# Antibody substitutions against a PRC-barrel protein

The target is a PRC-barrel domain-containing protein from an unclassified Phenylobacterium.

Target sequence: MKLVVLLTAALLAPAAYAQTAPGPLGLTAEQLDDADLLDPQGREIGEVENLMLGANGDVVGVIVEIDQRTPKPDRRVVVELSSLRAVPDPTDPGEFNVQSSQSREQLLALPEAR

Starting antibody Fv, numbered sequentially along each chain: VH: QVQLVQSGAEVKKPGSSVKVSCKASGGTSRRLKISWVRQAPGQGLEWMGSISITSGIPNYAQKFQGRVTITADESTSTAYMELSSLRSEDTAVYYCARRDNSFFDHWGQGTLVTVSS VL: DIQMTQSPSSVSASVGDRVTITCRASQGIISYLNWYQQKPGKAPKLLIYAHKHLESGVPSRFSGSGSGTDFTLTISSLQPEDFATYYCQQFFNRFTFGQGTKVEIK

This is the structural model for those sequences.
């Protein structure tokens, strides 16, 4: 069978995202909490540390830790879900990461969470 | 920043196994991922597999599934690649590389493995 | 596995020449492609990531373009230090490299 015709449409379609449980960015809370954070070019810049819940228990944002060079502690910032998207890990199809529309520098300019 | 130092060259007989180490140092994150890439003499690059140091869960290229075992020791930031049932066509330089998501941005010096009778 | 085919396999060019290397994927990979440079006896070096972004310290004479199945690495004005073999690598599904393109200076 020709993998290209059906697979390219399925990989780009909402069905690929629909394999995730209903939730923020199409991910379960566990998937989101375990995700690495990527910059707009796909470089790893940190990880999701905590989920931020609204009054109804819905996830409204995430706290991320932005990697800094030792000995500086990682910087924690709050990021809105609207600036993020889920992307699959290329070597681990069951794992996902979150890609920011903001650069590392833009994220570090945000107020520190706490 | 990150440095990757590999174990030394090895000479092996057909049918045996080889285990190459790759130690990471300098500014490593807790989500360090190491890939193994080999290059036979005069040939191109061939990805063998990867591992996350913290999870210890490997992923293998289909060609090497069943012959390669990739492991890690988080406490020493060291990854290992073991290739079994060696054949003469396994003679190659074996590189480890740090994986920054999908990019191999830091490479070890390479380990020459020679398989001869 | 996704096959990556580079063209040409080698090129002989003079300092100052424009050199173009192509890479074709056996299926669509969107823009999920990297370029590496390798000099004899050395490990490969990341040159361009995500089809067009230069790695830090890479001269601006290098550029990348393409999408889907067809990608191009261009060296706008070849320098003596650009003698090397160049590899493309897809990251759409696992990792595969092209067979390489050797650039030789006349």
């Amino acid at each position: 069978m020709k993998l290209v015709v059906l697979l390219t449409a399925a990989l780009l379609a909402p069905a690929a995202y629909a394999q995730t449980a209903p939730g923020p960015l199409g991910l379960t809370a566990e998937q989101l909490d375990d995700a690495d954070l990527l910059d707009p070019q796909g470089r790893e810049i940190g990880e999701v540390e905590n989920l931020m819940l609204g009054a109804n228990g819905d996830v409204v944002g995430v706290i991320v830790e932005i990697d800094q060079r030792t000995p500086k502690p990682d910087r924690r910032v709050v990021v809105e879900l609207s600036s993020l998207r889920a992307v699959p890990d290329p070597t681990d199809p069951g794992e996902f990461n979150v890609q920011s529309s903001q650069s590392r520098e833009q994220l570090l300019a945000l107020p520190e969470a706490r | 920043q990150v440095q990757l130092v590999q174990s030394g060259a090895e000479v092996k007989k057909p049918g045996s196994s080889v285990k190459v180490s790759c130690k990471a140092s300098g500014g490593t994150s807790r989500r360090l991922k190491i890939s193994w890439v080999r290059q036979a003499p005069g040939q191109g690059l061939e990805w063998m597999g990867s591992i996350s140091i913290t999870s210890g869960i490997p992923n293998y290229a289909q060609k090497f599934q069943g012959r390669v075992t990739i492991t890690a020791d988080e406490s020493t930031s060291t990854a290992y690649m073991e290739l079994s049932s060696l054949r003469s066509e396994d003679t190659a330089v074996y590189y480890c590389a740090r994986r920054d998501n999908s990019f191999f941005d830091h490479w070890g010096q390479g380990t020459l493995v020679t398989v001869s009778s | 596995d996704i096959q990556m085919t580079q063209s040409p396999s080698s090129v002989s060019a003079s300092v100052g020449d424009r050199v173009t290397i192509t890479c074709r994927a056996s299926q669509g990979i969107i823009s999920y492609l990297n370029w590496y440079q390798q000099k004899p006896g050395k490990a490969p070096k990341l040159l361009i990531y995500a089809h067009k972004h230069l790695e830090s310290g890479v001269p601006s004479r290098f550029s990348g373009s393409g999408s889907g199945t067809d990608f191009t690495l261009t060296i706008s004005s070849l320098q003596p230090e650009d003698f090397a073999t160049y590899y493309c690598q897809q990251f759409f599904n696992r990792f595969t490299f092209g067979q390489g393109t050797k650039v030789e200076i006349k």

All structures and effects on binding described here come from computational prediction, not from laboratory measurement.

## CDR-H3 and its surroundings

Problem: Heavy Asp100 forms a salt bridge with target Arg43 and hydrogen-bonds to the Glu44 backbone, while heavy Ser102 grazes target Pro90. Do heavy D100R and S102K compromise predicted binding?

Solution: Yes, it is compromised, and the starting design remains the running best. The mutant has no reliable pose. Placing arginine against target Arg43 may turn attraction into repulsion, though S102K could also contribute.

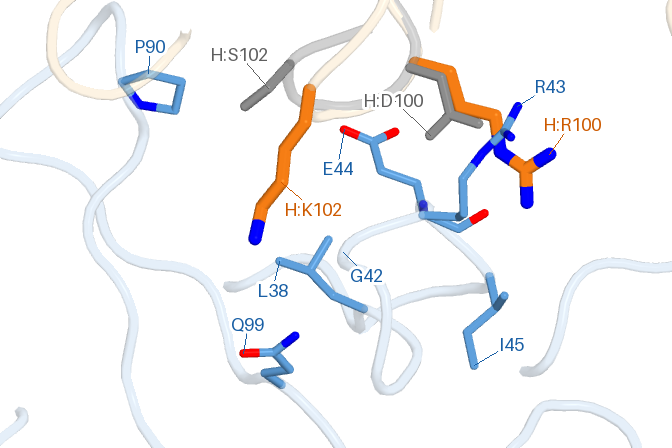
Heavy D100R and S102K overlaid on the earlier pose near target Arg43, Glu44 and Pro90, with old side chains gray, new ones orange and target residues blue. Throughout, dashed lines are the polar contacts of just the one model drawn; only those that persist from model to model count as bonds in the text.

Problem: Light Ala50, in CDR-L2, brushes target Gln41. Is predicted binding preserved, improved or reduced following light A50D?

Solution: Reduced, and the pose becomes uncertain. An added carboxylate may be unwelcome against such an acidic target.

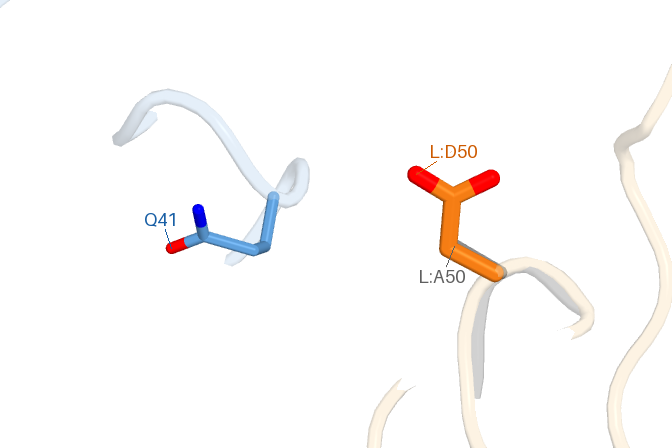
Light A50D overlaid on the earlier pose beside target Gln41.

Problem: Heavy Phe103 rests against target Gly42 and Arg43, and light Ala50 skims target Gln41. Are heavy F103W and light A50P together harmful or helpful?

Solution: Neither, the prediction suggests, so they are not kept. Heavy Trp103 covers the same residues, and light Pro50 makes no lasting contact. Heavy Arg31 gains a salt bridge to target Glu44, perhaps offsetting CDR-L3 contacts lost at target Pro90.

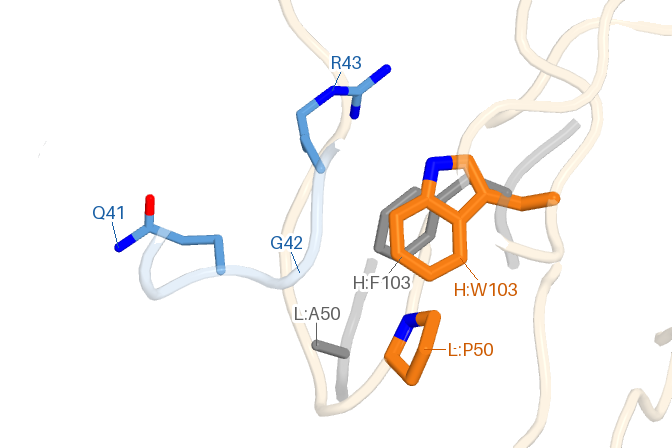
Heavy F103W and light A50P with target Gln41, Gly42 and Arg43.

Problem: Heavy Arg30, in CDR-H1, pairs with target Glu47. Heavy Asn101 packs against target Leu38 and Glu44 and hydrogen-bonds with Gly42 and Glu44. Do heavy R30N and N101K reduce predicted affinity?

Solution: Yes, it seems to decrease, and no dependable pose emerges. Losing a positive charge at heavy position 30 or burying one at 101 could be responsible.

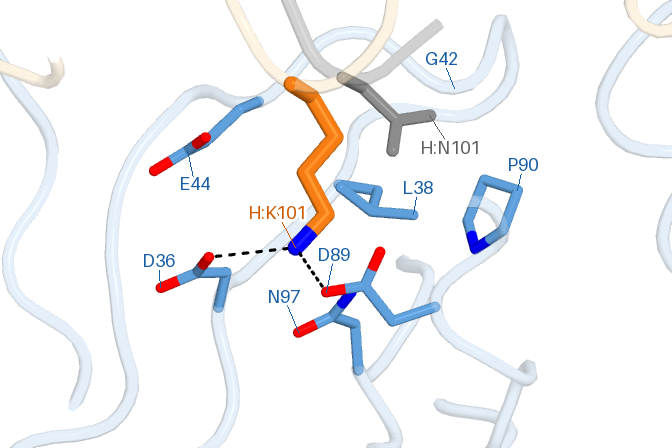
Heavy N101K among target Leu38, Gly42, Glu44 and Pro90.

Problem: Heavy Asn101 hydrogen-bonds to the target Gly42 backbone, while light Ile30, in CDR-L1, has no stable target contact. Rate heavy N101M with light I30W: helps, hurts or neutral?

Solution: It hurts predicted binding and leaves the pose unresolved. Methionine lacks the amide's hydrogen-bonding groups, but the bulky tryptophan may also matter.

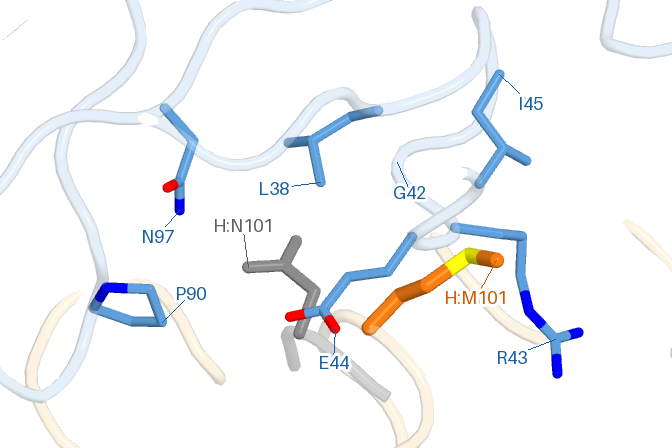
Heavy N101M overlaid on the earlier pose near target Leu38, Gly42 and Glu44.

Problem: Heavy Asn101 lies against target Leu38 and Glu44, and light Phe95, in CDR-L3, against target Pro90 and Thr91. Should we expect heavy N101T and light F95Q to boost binding?

Solution: No, expect a decline. The mutant cannot be placed with confidence. Branched threonine may fit poorly, or glutamine may be a weak substitute for an aromatic ring against proline.

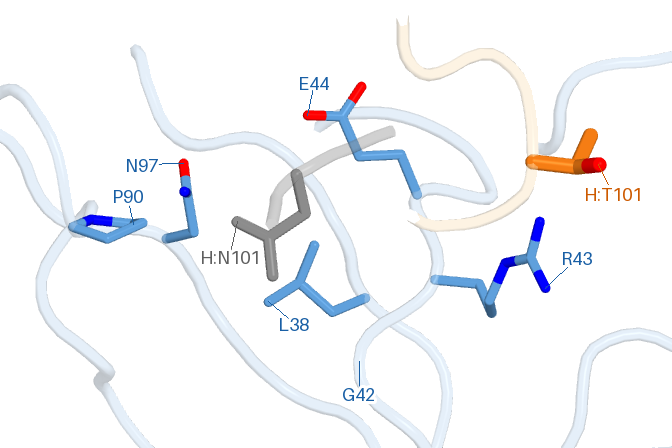
Heavy N101T overlaid on the earlier pose near target Leu38, Gly42 and Glu44.

## CDR-H1 and the light-chain contacts

Problem: Heavy Arg31 forms salt bridges with target Asp36 and Glu47. Light Tyr49, a framework residue, packs against target Gln41 and Arg43. Do heavy R31F and light Y49F compromise predicted binding?

Solution: Yes, it suffers, and the pose is unreliable. Phenylalanine cannot pair with carboxylates, a plausible cause, although the tyrosine hydroxyl disappears at the same time.

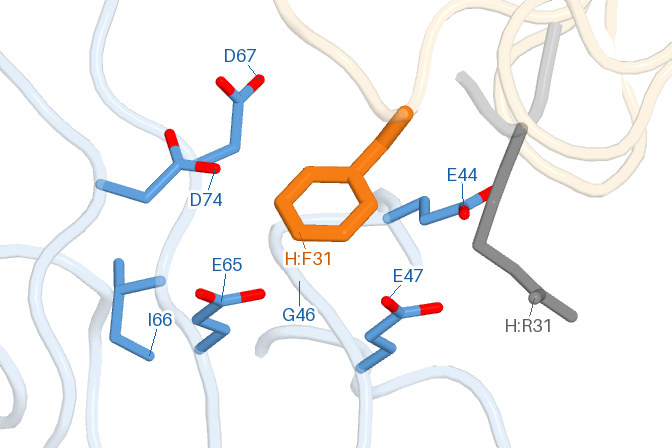
Heavy R31F near target Glu44, Glu47 and Asp67.

Problem: Heavy Arg30 pairs with target Glu47, while light Phe92, in CDR-L3, has no consistent target contact. Is predicted binding preserved, improved or reduced following heavy R30K and light F92M?

Solution: Greatly improved, and this mutant becomes the running best. Heavy Lys30 pairs with target Glu65 and Asp74 instead, and heavy Arg31 adds salt bridges to target Glu44 and Asp67. Light Met92 only grazes target Pro90. CDR-H1 appears to engage the acidic patch more fully, but neither substitution can be credited alone.

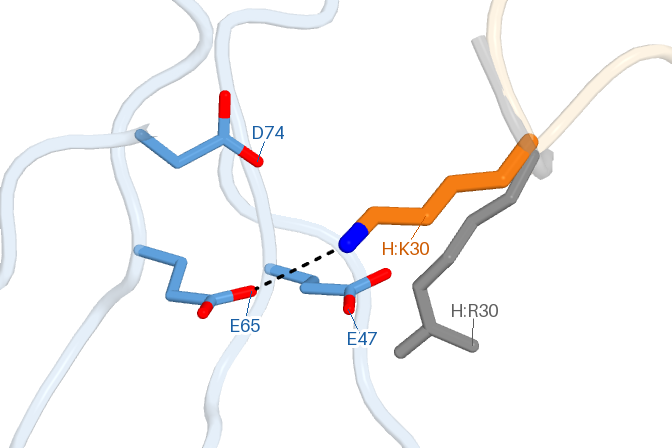
Heavy R30K with target Glu47, Glu65 and Asp74.

Problem: Light Tyr49 lies against target Gln41 and Arg43. Is light Y49Q harmful or helpful?

Solution: Very harmful, according to the prediction, which finds no convincing pose. The ring probably gives these long target side chains a flat surface that glutamine cannot supply.

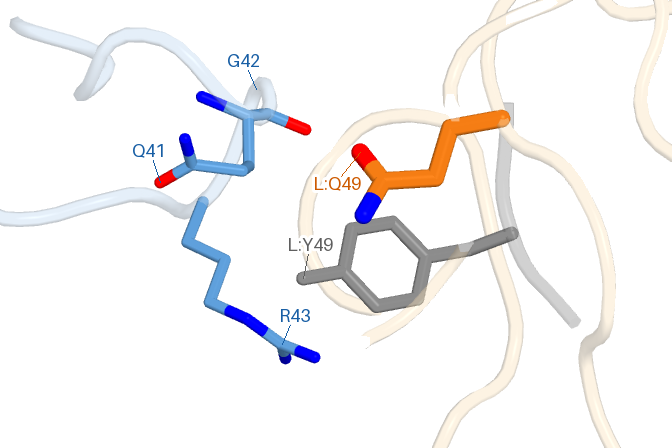
Light Y49Q beside target Gln41, Gly42 and Arg43.

Problem: Light Arg94, in CDR-L3, shares a backbone-to-backbone hydrogen bond with target Pro90. Does light R94T reduce predicted affinity?

Solution: Yes, it seems to fall sharply. The hydrogen bond survives, so the contacts do not explain the drop. Arginine may support the loop's shape or add useful positive charge.

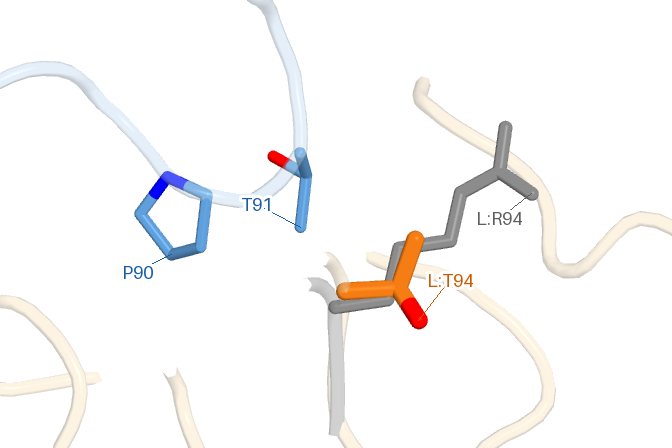
Light R94T beside target Pro90 and Thr91.

## The heavy-chain loops

Problem: Heavy Asn101 touches target Leu38 and hydrogen-bonds with Gly42 and Glu44, while heavy Ser102 skims target Pro90. Rate heavy N101F with S102M: helps, hurts or neutral?

Solution: It hurts predicted binding badly. Heavy Phe101 reaches target Val87, Pro88 and Pro90 but loses the Gly42 hydrogen bond. Heavy Met102 now packs against target Gly42, while heavy Phe103 loses that contact. Enlarging adjacent residues together may crowd CDR-H3.

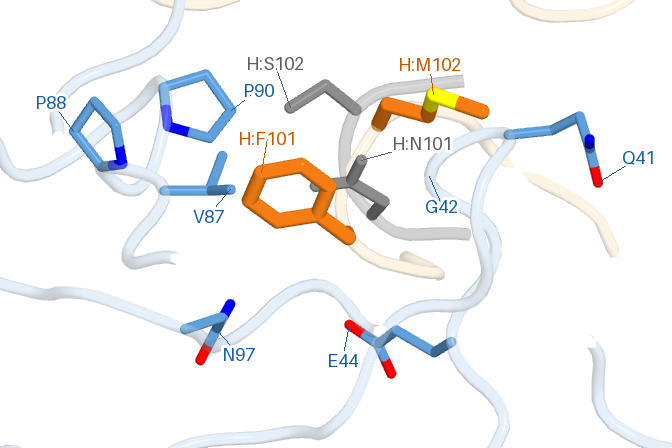
Heavy N101F and S102M with target Gly42, Glu44, Val87, Pro88 and Pro90.

Problem: Heavy Lys30 pairs with target Glu65 and Asp74, and heavy Asp100 with target Arg43. Should we expect heavy K30Y and D100Q to boost binding?

Solution: No, expect a decline. Heavy Tyr30 packs against and hydrogen-bonds to target Asp67, and heavy Gln100 keeps the bond to the target Glu44 backbone. Both positions lose their salt bridges, which neutral contacts apparently fail to replace.

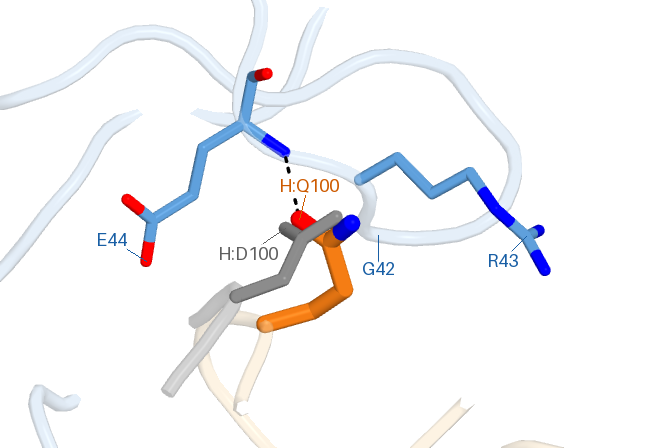
Heavy D100Q beside target Gly42, Arg43 and Glu44.

Problem: Heavy Ile57, in CDR-H2, makes no lasting contact with the target. Does heavy I57K compromise predicted binding?

Solution: It doesn't; it strengthens it, and I57K joins R30K and F92M in the running best. Heavy Lys57 forms a salt bridge with target Asp92, the likely source of the gain. Heavy Lys30 also trades target Glu65 for Asp67.

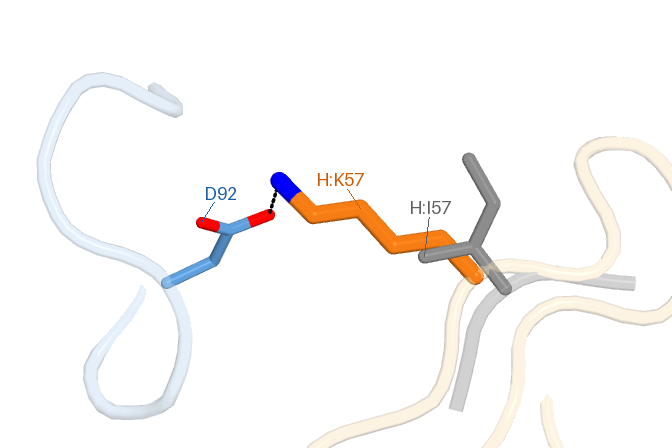
Heavy I57K with target Asp92.

Problem: Heavy Ser52, in CDR-H2, has no stable target contact, and heavy Asn101 sits by target Leu38, Gly42 and Glu44. Is predicted binding preserved, improved or reduced following heavy S52R and N101Y?

Solution: Preserved, so the running best stands. Heavy Arg52 pairs with target Asp36 and Glu95, while heavy Tyr101 reaches target Val87 and Pro90 and hydrogen-bonds to the Pro88 backbone. However, heavy Arg31 loses its salt bridge to target Asp36, and heavy Lys30 swaps target Asp67 and Asp74 for Glu47. The charge pairs seem merely redistributed.

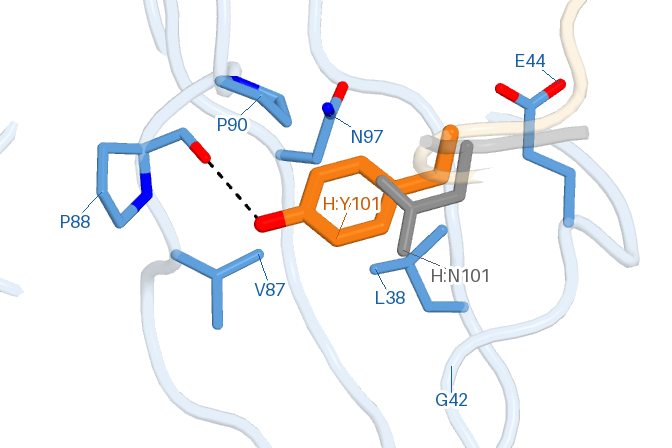
Heavy N101Y among target Leu38, Glu44, Val87, Pro88 and Pro90.

## CDR-L3 and the heavy-chain contacts

Problem: Light Asn93 brushes target Pro90, and light Phe95 packs against target Pro90 and Thr91. Are light N93T and F95Y together harmful or helpful?

Solution: Strongly harmful, the prediction suggests. The local contacts persist and offer no explanation. Farther away, heavy Arg31 loses its salt bridge to target Glu47 and its packing against Asp36, so the whole Fv may have shifted.

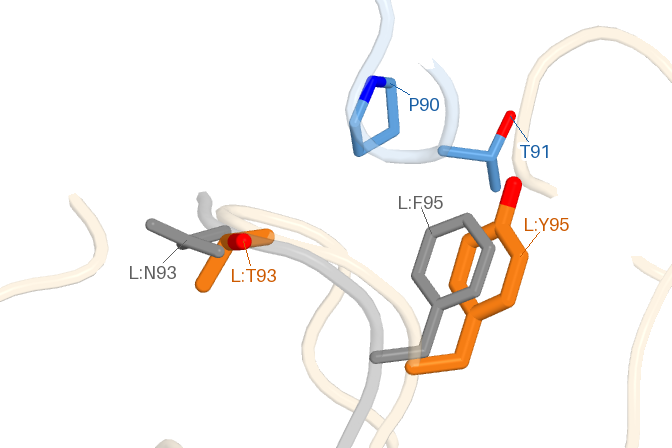
Light N93T and F95Y beside target Pro90 and Thr91.

Problem: Heavy Arg31 forms salt bridges with target Asp36, Glu44, Glu47 and Asp67, and heavy Asp100 with target Arg43. Do heavy R31H and D100E reduce predicted affinity?

Solution: Yes, it seems to decrease steeply. Heavy His31, shorter and mostly uncharged, only skims the acidic patch. Heavy Glu100 keeps its charge yet loses the salt bridge, suggesting that length matters there. Either loss could drive the result.

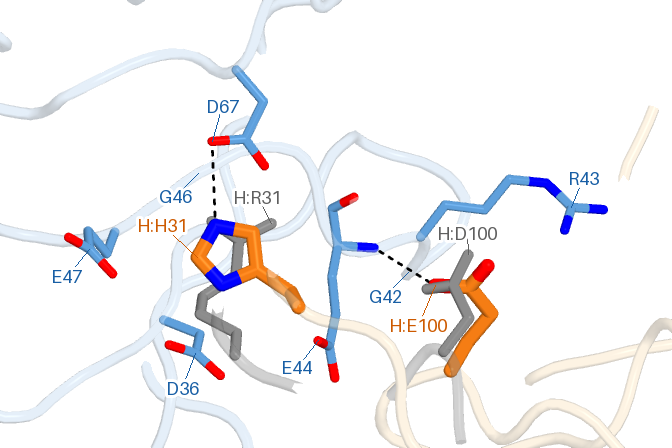
Heavy R31H and D100E with target Asp36, Arg43, Glu44, Glu47 and Asp67.

Problem: Heavy Lys33, in CDR-H1, pairs with target Asp36 and Glu44, and light Arg94 bonds to target Pro90 through the backbone. Rate heavy K33E with light R94T: helps, hurts or neutral?

Solution: It hurts predicted binding severely and leaves no trustworthy pose. Glutamate would likely repel the target's carboxylates, but R94T was already costly alone, so the share due to K33E is unknown.

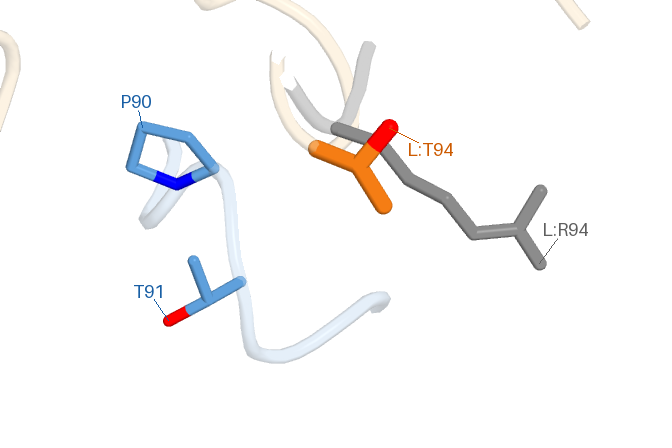
Light R94T near target Pro90 and Thr91.

Problem: Heavy Asn101 packs against target Leu38 and hydrogen-bonds with Gly42 and Glu44. Should we expect heavy N101Y alone to boost binding?

Solution: No, expect essentially no change, and the running best stays. Heavy Tyr101 adds packing against target Val87 and Pro90 and trades the Gly42 hydrogen bond for one to Pro88. Heavy Phe103 and light Tyr49 lose some packing, which may cancel the gain. The position evidently tolerates a ring, and S52R seems to have added little to the earlier pair.

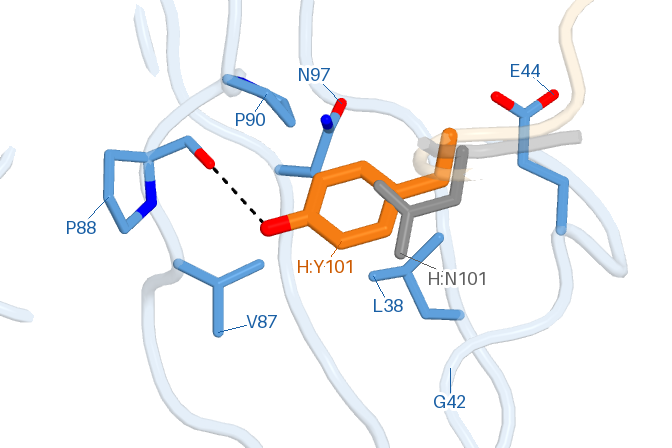
Heavy N101Y with target Leu38, Gly42, Val87, Pro88 and Pro90.

## The whole interface

The best design overall carries heavy R30K, heavy I57K and light F92M. It has a confidently modelled interface and is predicted to bind far better than the starting design.

Final sequence: VH: QVQLVQSGAEVKKPGSSVKVSCKASGGTSKRLKISWVRQAPGQGLEWMGSISITSGKPNYAQKFQGRVTITADESTSTAYMELSSLRSEDTAVYYCARRDNSFFDHWGQGTLVTVSS VL: DIQMTQSPSSVSASVGDRVTITCRASQGIISYLNWYQQKPGKAPKLLIYAHKHLESGVPSRFSGSGSGTDFTLTISSLQPEDFATYYCQQFMNRFTFGQGTKVEIK

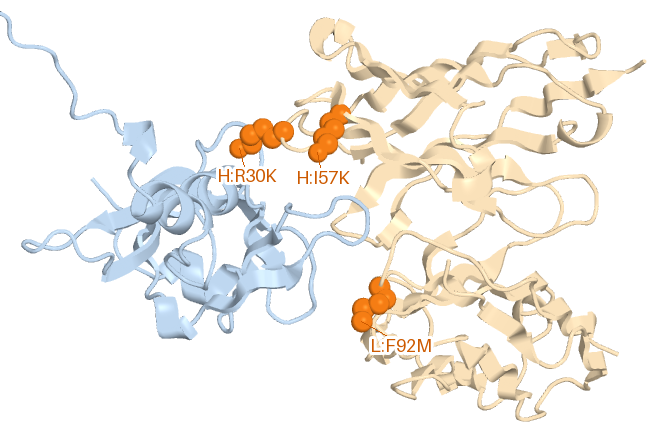
The final complex, with the target pale blue, the binder pale orange and the side chains changed from the start as orange spheres.

The predictions favor positive side chains facing the target's acidic residues. Heavy Lys30, Arg31 and Lys33 cover target Asp36, Glu44, Glu47, Asp67 and Asp74, while heavy Lys57 and Arg99 meet target Asp92 and Asp89. Target Arg43 calls for the opposite charge, supplied by heavy Asp100, heavy Asp105 and light Glu55.

They also favor aromatic rings at light 49 and heavy 103 against target Gln41 to Arg43, and phenylalanine at light 95 against target Pro90 and Thr91. Heavy 101 accepts asparagine or tyrosine, both able to hydrogen-bond to the target backbone. Light 94 prefers arginine to threonine, although its contact runs through the backbone.

The clearest substitutions to avoid are light A50D, Y49Q and R94T, each predicted to weaken binding alone. Removing positive charge from CDR-H1, replacing heavy Asp100, enlarging heavy Ser102 and altering light Phe95 also look unfavorable, though that evidence comes only from paired substitutions.